Target, holo-[acyl-carrier-protein] synthase from the Bacteroidota/Chlorobiota group: MSSVYGIGVDIEEVQRFEELTGKWGTRFEERMYTKMEIEYCRGKTSPAQHFAARFAAKEAFAKAIGTGWTGAFRWRDVEVRNDDAGKPHFILHNSLEEQFGQLNVHLSLSHTRAYVTAMVVIQNSGE
Starting design, a 65-residue minibinder: MKKRRYHVVDDAYDMNILVVPLDEDEENFRLYIKFGDKTYVKDVDAIELDAIRSSTNRTVTEIEQ

Predicted complex (target, then binder):
Amino acid sequence: MSSVYGIGVDIEEVQRFEELTGKWGTRFEERMYTKMEIEYCRGKTSPAQHFAARFAAKEAFAKAIGTGWTGAFRWRDVEVRNDDAGKPHFILHNSLEEQFGQLNVHLSLSHTRAYVTAMVVIQNSGE
Amino acid sequence: MKKRRYHVVDDAYDMNILVVPLDEDEENFRLYIKFGDKTYVKDVDAIELDAIRSSTNRTVTEIEQ
Repeated sequence: MSSVYGIGVDIEEVQRFEELTGKWGTRFEERMYTKMEIEYCRGKTSPAQHFAARFAAKEAFAKAIGTGWTGAFRWRDVEVRNDDAGKPHFILHNSLEEQFGQLNVHLSLSHTRAYVTAMVVIQNSGE
Repeated sequence: MKKRRYHVVDDAYDMNILVVPLDEDEENFRLYIKFGDKTYVKDVDAIELDAIRSSTNRTVTEIEQ
């Protein structure tokens, strides 16, 4: 069993994502999310909830790597995707993929109407 | 007030950010991020800053001179 590299958790209020989108329009979405994430979220009944979930996941990842959103961290380089069963996972890009792509990164999301929480566990590689 | 400096605090995560505007229009900012025992510097625009500082578990404390 490999050791834990880091853990991060984040909780987000869905309404603030309605407010951010209202204030900045699509500029907010394009700054913080990949095109694929935007397409996924906009296709949902409650886009703000899904944007909130992705932000929470990215924030939890930043906490798990121990540097927050500093250094090489870029919001769009930590992409959330759902597999065929709907389970979320990360696709890492650029320097984040280079630094952390060999580690085992786990993501879990939970929602209410008002809040989203994300938890990230990063394990060192096993042999 | 023009070019106000302020802090964004996340007590639960032991994070403190000093926000310094880089231009008169307040479109670009320098963040001095204390994260545990280390300090990091990152430049952000107004959109990314708003996303960071408006998080539910963060508070803004203004510093006026």

The target is the enzyme that moves the phosphopantetheine arm of coenzyme A onto acyl carrier protein. All structures and binding effects here are calculated, not measured, and whether any of these designs really binds is unknown.

The starting design sits on the target with two surfaces. Its strands gather around the target's Trp69, in a glycine-rich loop: Met15, Ile17, Leu31 and Ile33 lie against the indole, Phe35 rests on Gly66, Thr67 and Gly68, and the Lys42 side chain hydrogen-bonds to the backbone of Trp69 and Phe73. Its first helix lies along the target's helices. There Ile47 touches Trp24, Arg27, Phe28 and Arg31, Asp50 meets Lys23 and Trp24, and Ala51 sits on Met32. Binder Asp45 and Arg58 form salt bridges with target Arg31 and Glu59. Each variant below is built on the running best and compared with it.

With I47Q in place, predicted binding falls sharply. Ile47 is near the start of the binder's helix, against target Trp24, Arg27, Phe28 and Arg31. The model gives Gln47 no reliable placement, so its new contacts cannot be read. A likely reason is polarity: Gln brings an amide to a spot where Ile offers a purely nonpolar surface to two aromatic rings. The starting design remains the running best.

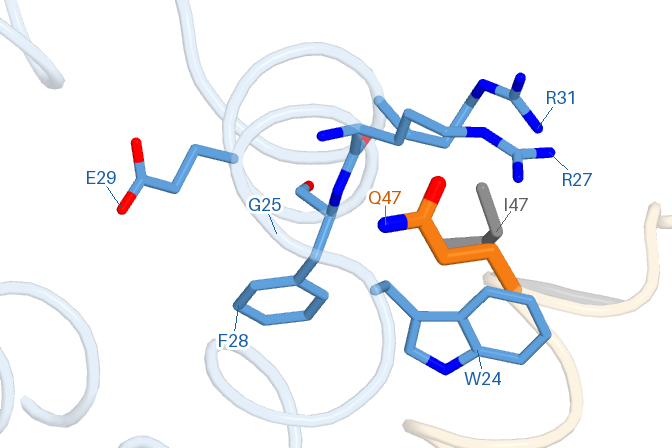
Close-up of I47Q laid onto the earlier design's pose, with the old side chain gray, the new one orange and target residues including Trp24, Arg27, Phe28 and Arg31 blue. Dashes in these pictures mark polar contacts in a single prediction; a bond that most other predictions lack is treated as absent in the text.

Upon L31N, the complex with the target is predicted to form about as readily. Leu31, on the binder's third strand, lies against target Trp69, whereas Asn31 holds no lasting contact. The loss may cost little because Met15, Ile17 and Ile33 offer the same indole other nonpolar surface. The mutation is not carried forward.

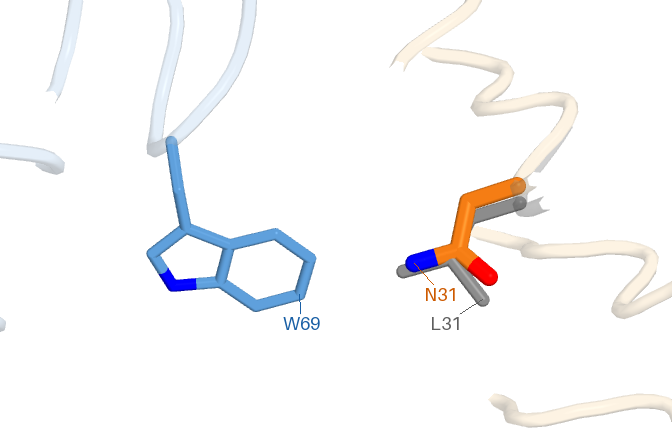
Close-up of L31N beside target Trp69.

It is A46L whose consequences for binding are reported here: by prediction, binding holds at about the same level. Ala46 opens the binder's helix and touches target Trp24, and Leu46 touches the same residue. Nearby, binder Asp50 loses its contact with target Leu20. The larger nonpolar side chain reaches no new partner, which probably explains the lack of gain. The running best keeps Ala46.

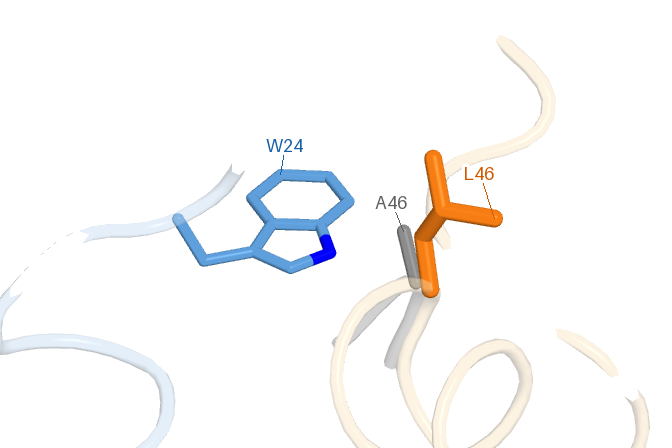
Close-up of A46L beside target Trp24.

Binding-wise, the K42V variant is impaired, according to the prediction. Lys42, on the fourth strand, hydrogen-bonds through its side chain to the backbone of target Trp69 and Phe73 and also lies along Trp69, though its charge sits near that of Arg74. Val42 touches only Thr70, while binder Arg58 picks up contact with Trp69. Val has no polar group to replace the lost hydrogen bonds, and that probably outweighs any relief from the like charges. Lys42 stays.

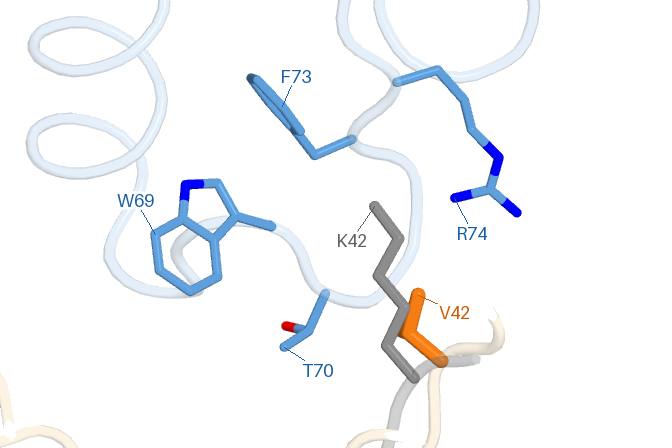
Close-up of K42V with target residues Trp69, Thr70, Phe73 and Arg74.

With F35K in place, predicted binding rises. Phe35, on the third strand, rests on target Gly66, Thr67 and Gly68, and Lys35 makes no lasting contact there. On contacts alone this looks like a loss. One inference is that a large aromatic ring gains little from a small, partly polar loop, while a charged side chain is at ease near water. F35K is carried forward, and the running best now has Lys35.

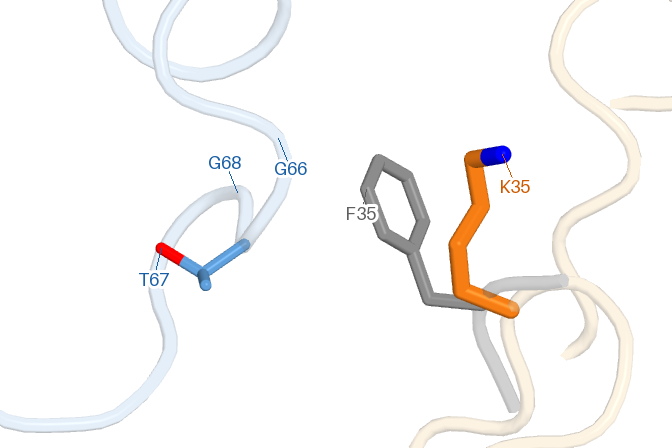
Close-up of F35K with target residues Gly66, Thr67 and Gly68.

Upon I47F/R58Y, the complex with the target is predicted to form far less readily. Ile47 has its place among target Trp24, Arg27, Phe28 and Arg31. Arg58, on the last strand, pairs with target Glu59 and lies on Trp69, with the like charge of Lys63 nearby. Neither new side chain is placed reliably. Tyr58 cannot keep the charge pair with Glu59, and Phe47 may be too bulky, but the two effects cannot be separated. Both mutations are dropped.

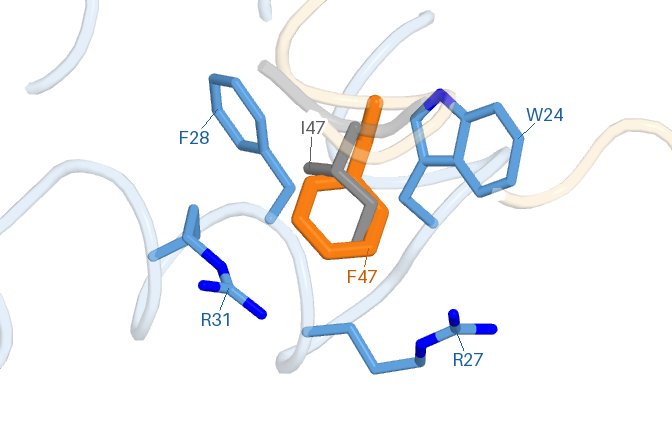
Close-up of I47F with target residues Trp24, Arg27, Phe28 and Arg31.

It is A51K whose consequences for binding are reported here: by prediction, binding worsens sharply. Ala51, in the middle of the helix, touches target Met32 and Phe55, and its backbone hydrogen-bonds to Arg16. Lys51 forms a salt bridge with target Glu12 but also crowds against Phe17, Leu20, Phe28, Met32 and Phe55. Meanwhile binder Ile52 loses Trp75 and Ser54 loses its hydrogen bond to Arg16. A long, charged side chain among so many nonpolar ones probably costs more than one salt bridge returns. Ala51 stays.

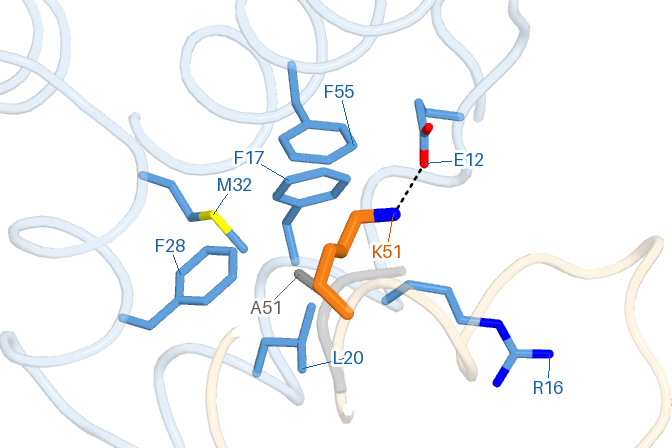
Close-up of A51K with target residues including Glu12, Leu20, Phe28, Met32 and Phe55.

Binding-wise, the R58M variant is impaired, according to the prediction. Arg58 holds its salt bridge with target Glu59 and its contact with Trp69; Met58 only grazes Trp69. Binder Tyr13 gains Gly68 and Leu31 gains Trp69, while Lys42 comes near the like charge of Arg74. Losing the charge pair is the likely reason, since uncharged Met cannot answer Glu59. The running best keeps Arg58.

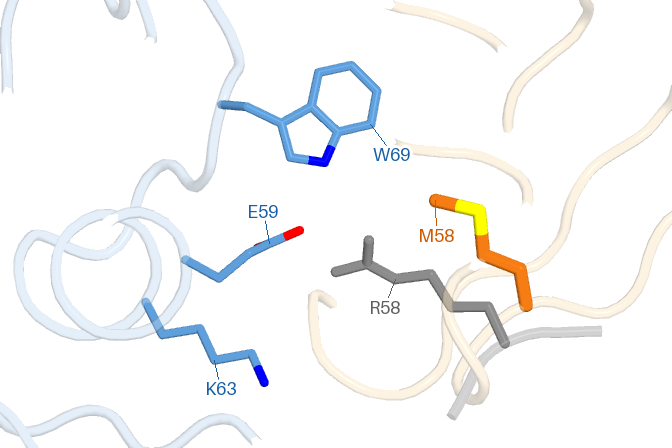
Close-up of R58M with target residues Glu59, Lys63 and Trp69.

With I47P in place, predicted binding stays about level. Pro47 keeps the contacts of Ile47 with target Trp24, Arg27 and Phe28 and gives up Arg31. Elsewhere, binder Glu27 gains a salt bridge with target Arg27, and Ala51 reaches Phe28. Pro is compact and nonpolar like Ile, which may be why it is tolerated here. The mutation is not carried forward from this variant.

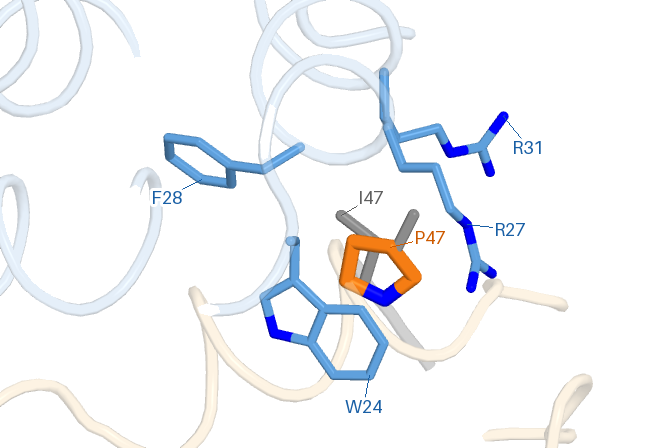
Close-up of I47P with target residues Trp24, Arg27, Phe28 and Arg31.

Upon Y13F/I52E, the complex with the target is predicted to form less readily. Tyr13, in a binder loop, touches target Lys63; Phe13 touches Ala62, Lys63 and Gly68. On the helix, Ile52 lies against Trp69 and Trp75, and Glu52 keeps both while adding a hydrogen bond to Trp75. Yet binder Met15 loses Trp69 and Lys42 loses its hydrogen bond to the Phe73 backbone. A charge set against two indoles may be unfavorable, but the pair does not show which mutation does the harm. Neither is kept.

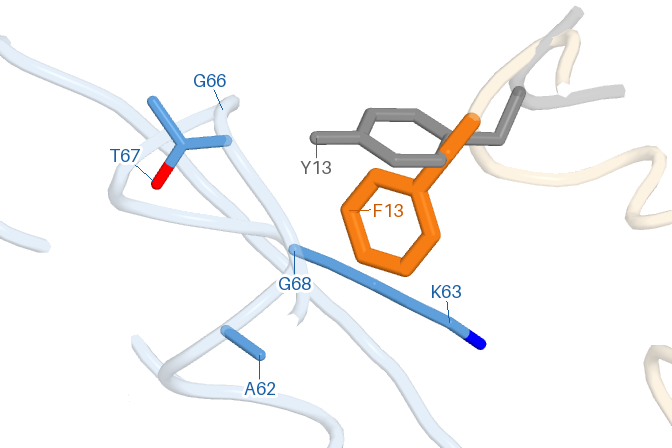
Close-up of Y13F, the old binder laid onto the new pose, with target residues including Ala62, Lys63 and Gly68.

It is D11K/I47P whose consequences for binding are reported here: by prediction, binding improves. Residue 11 lies in a binder loop and has no lasting target contact as Asp or as Lys. Pro47 again touches target Trp24, Arg27 and Phe28, and the Glu27–Arg27 salt bridge appears again. Since I47P alone leaves binding about level on this same background, the gain seems to need D11K, but D11K is not tested alone and the contacts do not explain its part. Both mutations are carried forward.

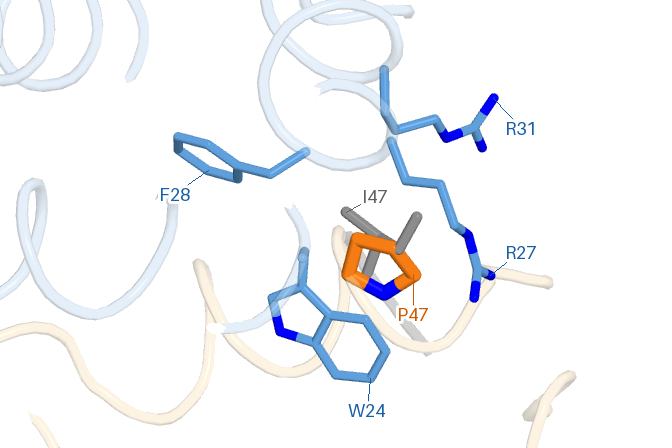
Close-up of I47P with target residues Trp24, Arg27, Phe28 and Arg31.

Binding-wise, the D50S/S54A variant is improved, according to the prediction. On the helix, Asp50 pairs with target Lys23, hydrogen-bonds to Trp24 and touches Leu20; Ser50 keeps only Trp24, with its hydrogen bond. Ser54 hydrogen-bonds to Arg16 through its side chain, while Ala54 does so through its backbone and also lies on Arg16 and Leu20. Binder Tyr13 gains a side-chain hydrogen bond to the Ala62 backbone. Nonpolar Ala may suit Leu20 better than Ser does, though the credit cannot be divided. Both mutations are carried forward.

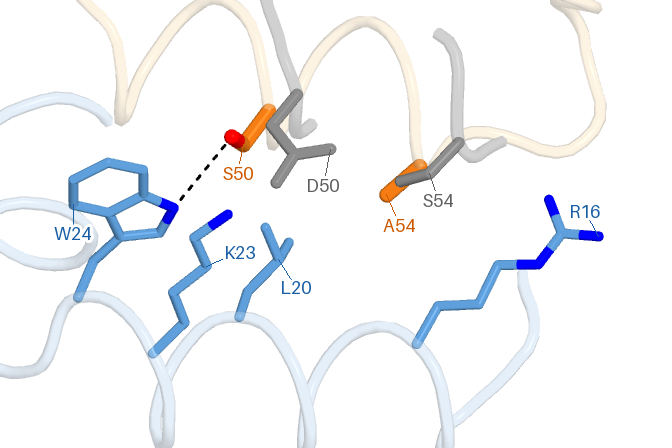
Close-up of D50S and S54A with target residues Arg16, Leu20, Lys23 and Trp24.

With K35L/S50M in place, predicted binding falls. In this background the Lys35 side chain hydrogen-bonds to the backbone of target Gly66; Leu35 only brushes Gly66 and Thr67. Met50 still touches Trp24 but lacks the hydrogen bond of Ser50. Tyr13 also loses its hydrogen bonds to the backbone of Ala62 and Lys63. Both mutations swap a polar side chain for a nonpolar one, a plausible shared cause, but their shares are unknown. The running best keeps Lys35 and Ser50.

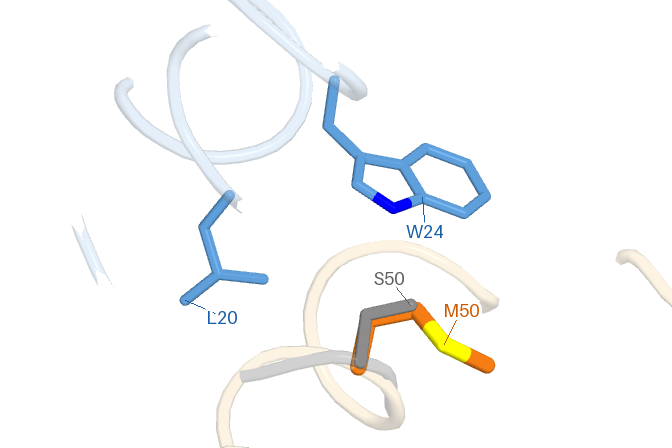
Close-up of S50M with target residues Leu20 and Trp24.

Upon Y13L, the complex with the target is predicted to form more readily. Tyr13 hydrogen-bonds to the backbone of target Ala62 and Lys63 and touches Lys63, Thr67 and Gly68. Leu13 keeps only Lys63 and Gly68, while binder Lys35 gains Thr67. With hydrogen bonds lost and little gained, the contacts do not explain the improvement. As a single mutation, though, Y13L earns the credit itself, and it is carried forward.

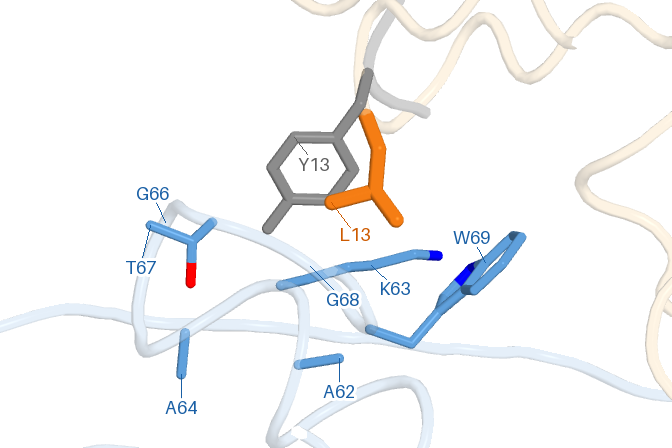
Close-up of Y13L with target residues including Ala62, Lys63, Thr67 and Gly68.

It is K35R/S50P whose consequences for binding are reported here: by prediction, binding worsens sharply. Arg35 keeps what Lys35 has, the hydrogen bond to the Gly66 backbone and contact with Thr67. Pro50 touches target Leu20, Trp24 and Phe28 but loses the hydrogen bond to Trp24. Binder Ile33 and Lys42 both lose Trp69. Pro has no polar side chain to replace that of Ser, which may contribute, but the pair leaves the blame unassigned. Both mutations are dropped.

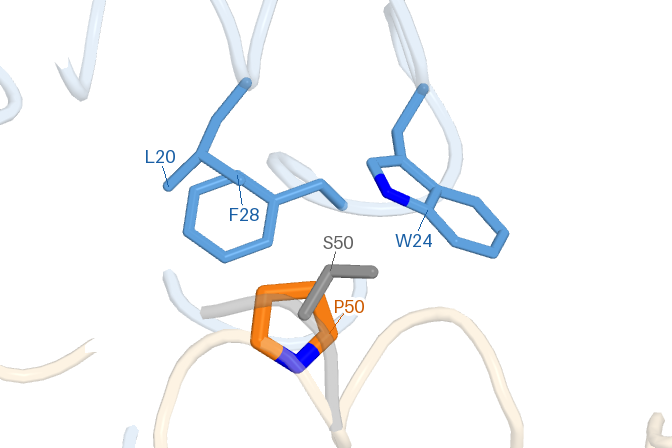
Close-up of S50P with target residues Leu20, Trp24 and Phe28.

Binding-wise, the T39Y/E64K variant is about unchanged, according to the prediction. Thr39 is on the fourth strand and Glu64 near the end of the last one, and neither has a lasting target contact before or after mutation. Even a new aromatic ring and a reversed charge probably matter little with no partner in reach. The running best stands.

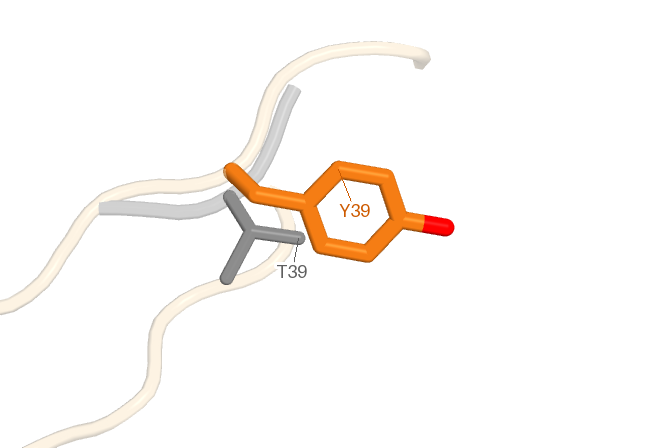
Close-up of T39Y, with no target residue close enough to be drawn.

With L13V/P47A in place, predicted binding falls. Val13 touches target Lys63 and Gly68, as Leu13 does. Ala47 keeps Trp24 and Arg27 but loses Phe28. Binder Asp45 gains a salt bridge with Arg27, and Met15 gains Thr70. Both new side chains are smaller, so lost nonpolar surface is a reasonable inference, though neither mutation is isolated. Leu13 and Pro47 stay.

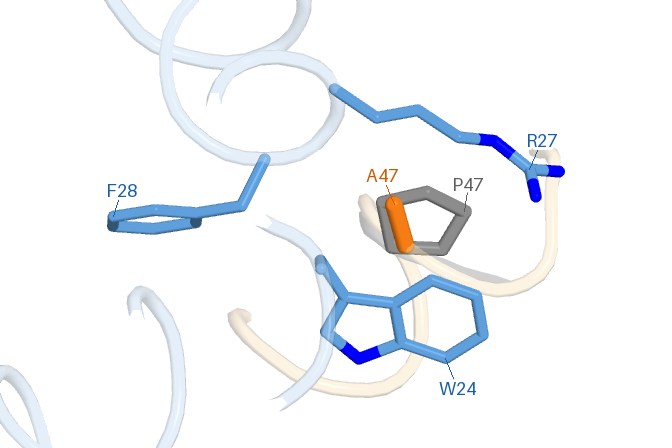
Close-up of P47A with target residues Trp24, Arg27 and Phe28.

Upon V8I, the complex with the target is predicted to form about as readily. Val8 is on the first strand, away from the target, and Ile8 finds no lasting contact either. One slightly larger nonpolar side chain in place of another, out of reach of the target, would be expected to change little. The mutation is not kept.

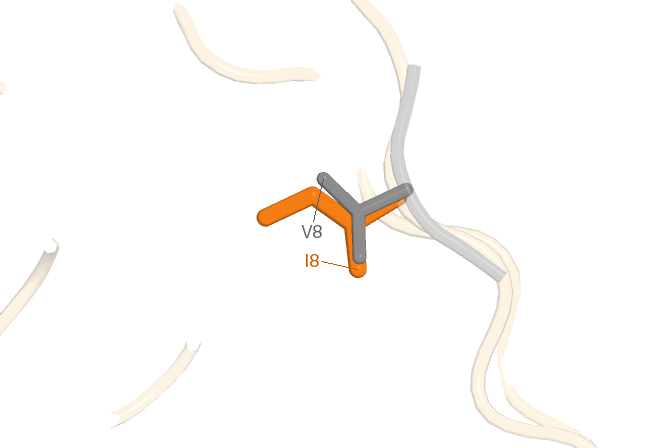
Close-up of V8I, with no target residue close enough to be drawn.

The overall best is therefore the Y13L variant, which carries D11K, Y13L, F35K, I47P, D50S and S54A and is predicted to bind far better than the starting design.

Final design: MKKRRYHVVDKALDMNILVVPLDEDEENFRLYIKKGDKTYVKDVDAPELSAIRASTNRTVTEIEQ

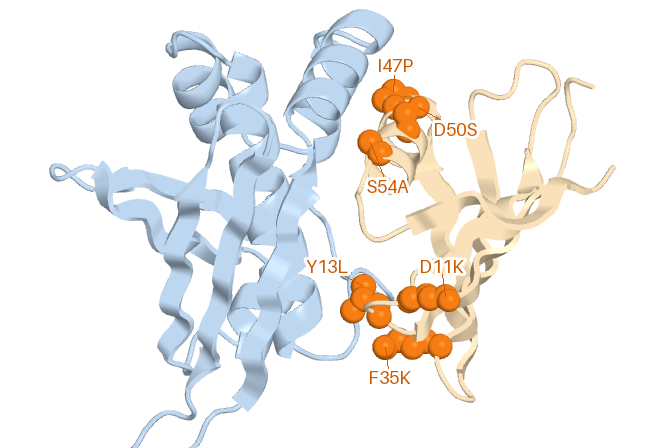
The whole final complex, with the target pale blue, the binder pale orange and the side chains that differ from the start shown as orange spheres.

For this target, the predictions favor a binder that covers Trp69 with nonpolar strand residues, here Met15, Ile17 and Ile33; Leu31 adds to that surface but can become Asn at little cost. Around it, two positive side chains matter: Lys42, reaching the backbone of Trp69 and Phe73, and Arg58, pairing with Glu59. Each gives a worse prediction when a nonpolar residue replaces it alone.

On the helix, position 47 wants a compact nonpolar side chain against Trp24, Arg27 and Phe28. Ile and Pro serve about equally and Gln is poor; Phe and Ala also do badly, but only alongside other mutations. Position 51 should stay small, as Lys there is strongly disfavored. Ser50 and Ala54 do well together, with their separate shares unknown.

By the glycine-rich loop, Lys35 is preferred to Phe, and Leu13 to Tyr. The other replacements at these two positions were tried only in pairs, so the case against them is weaker. Lys11 seems to help, for reasons the contacts do not show. What to avoid, then, is a polar or charged side chain pushed among the target's nonpolar helix residues, and the loss of a positive side chain that already has a partner. Mutations out of the target's reach, such as those at positions 8, 39 and 64, are predicted to change little.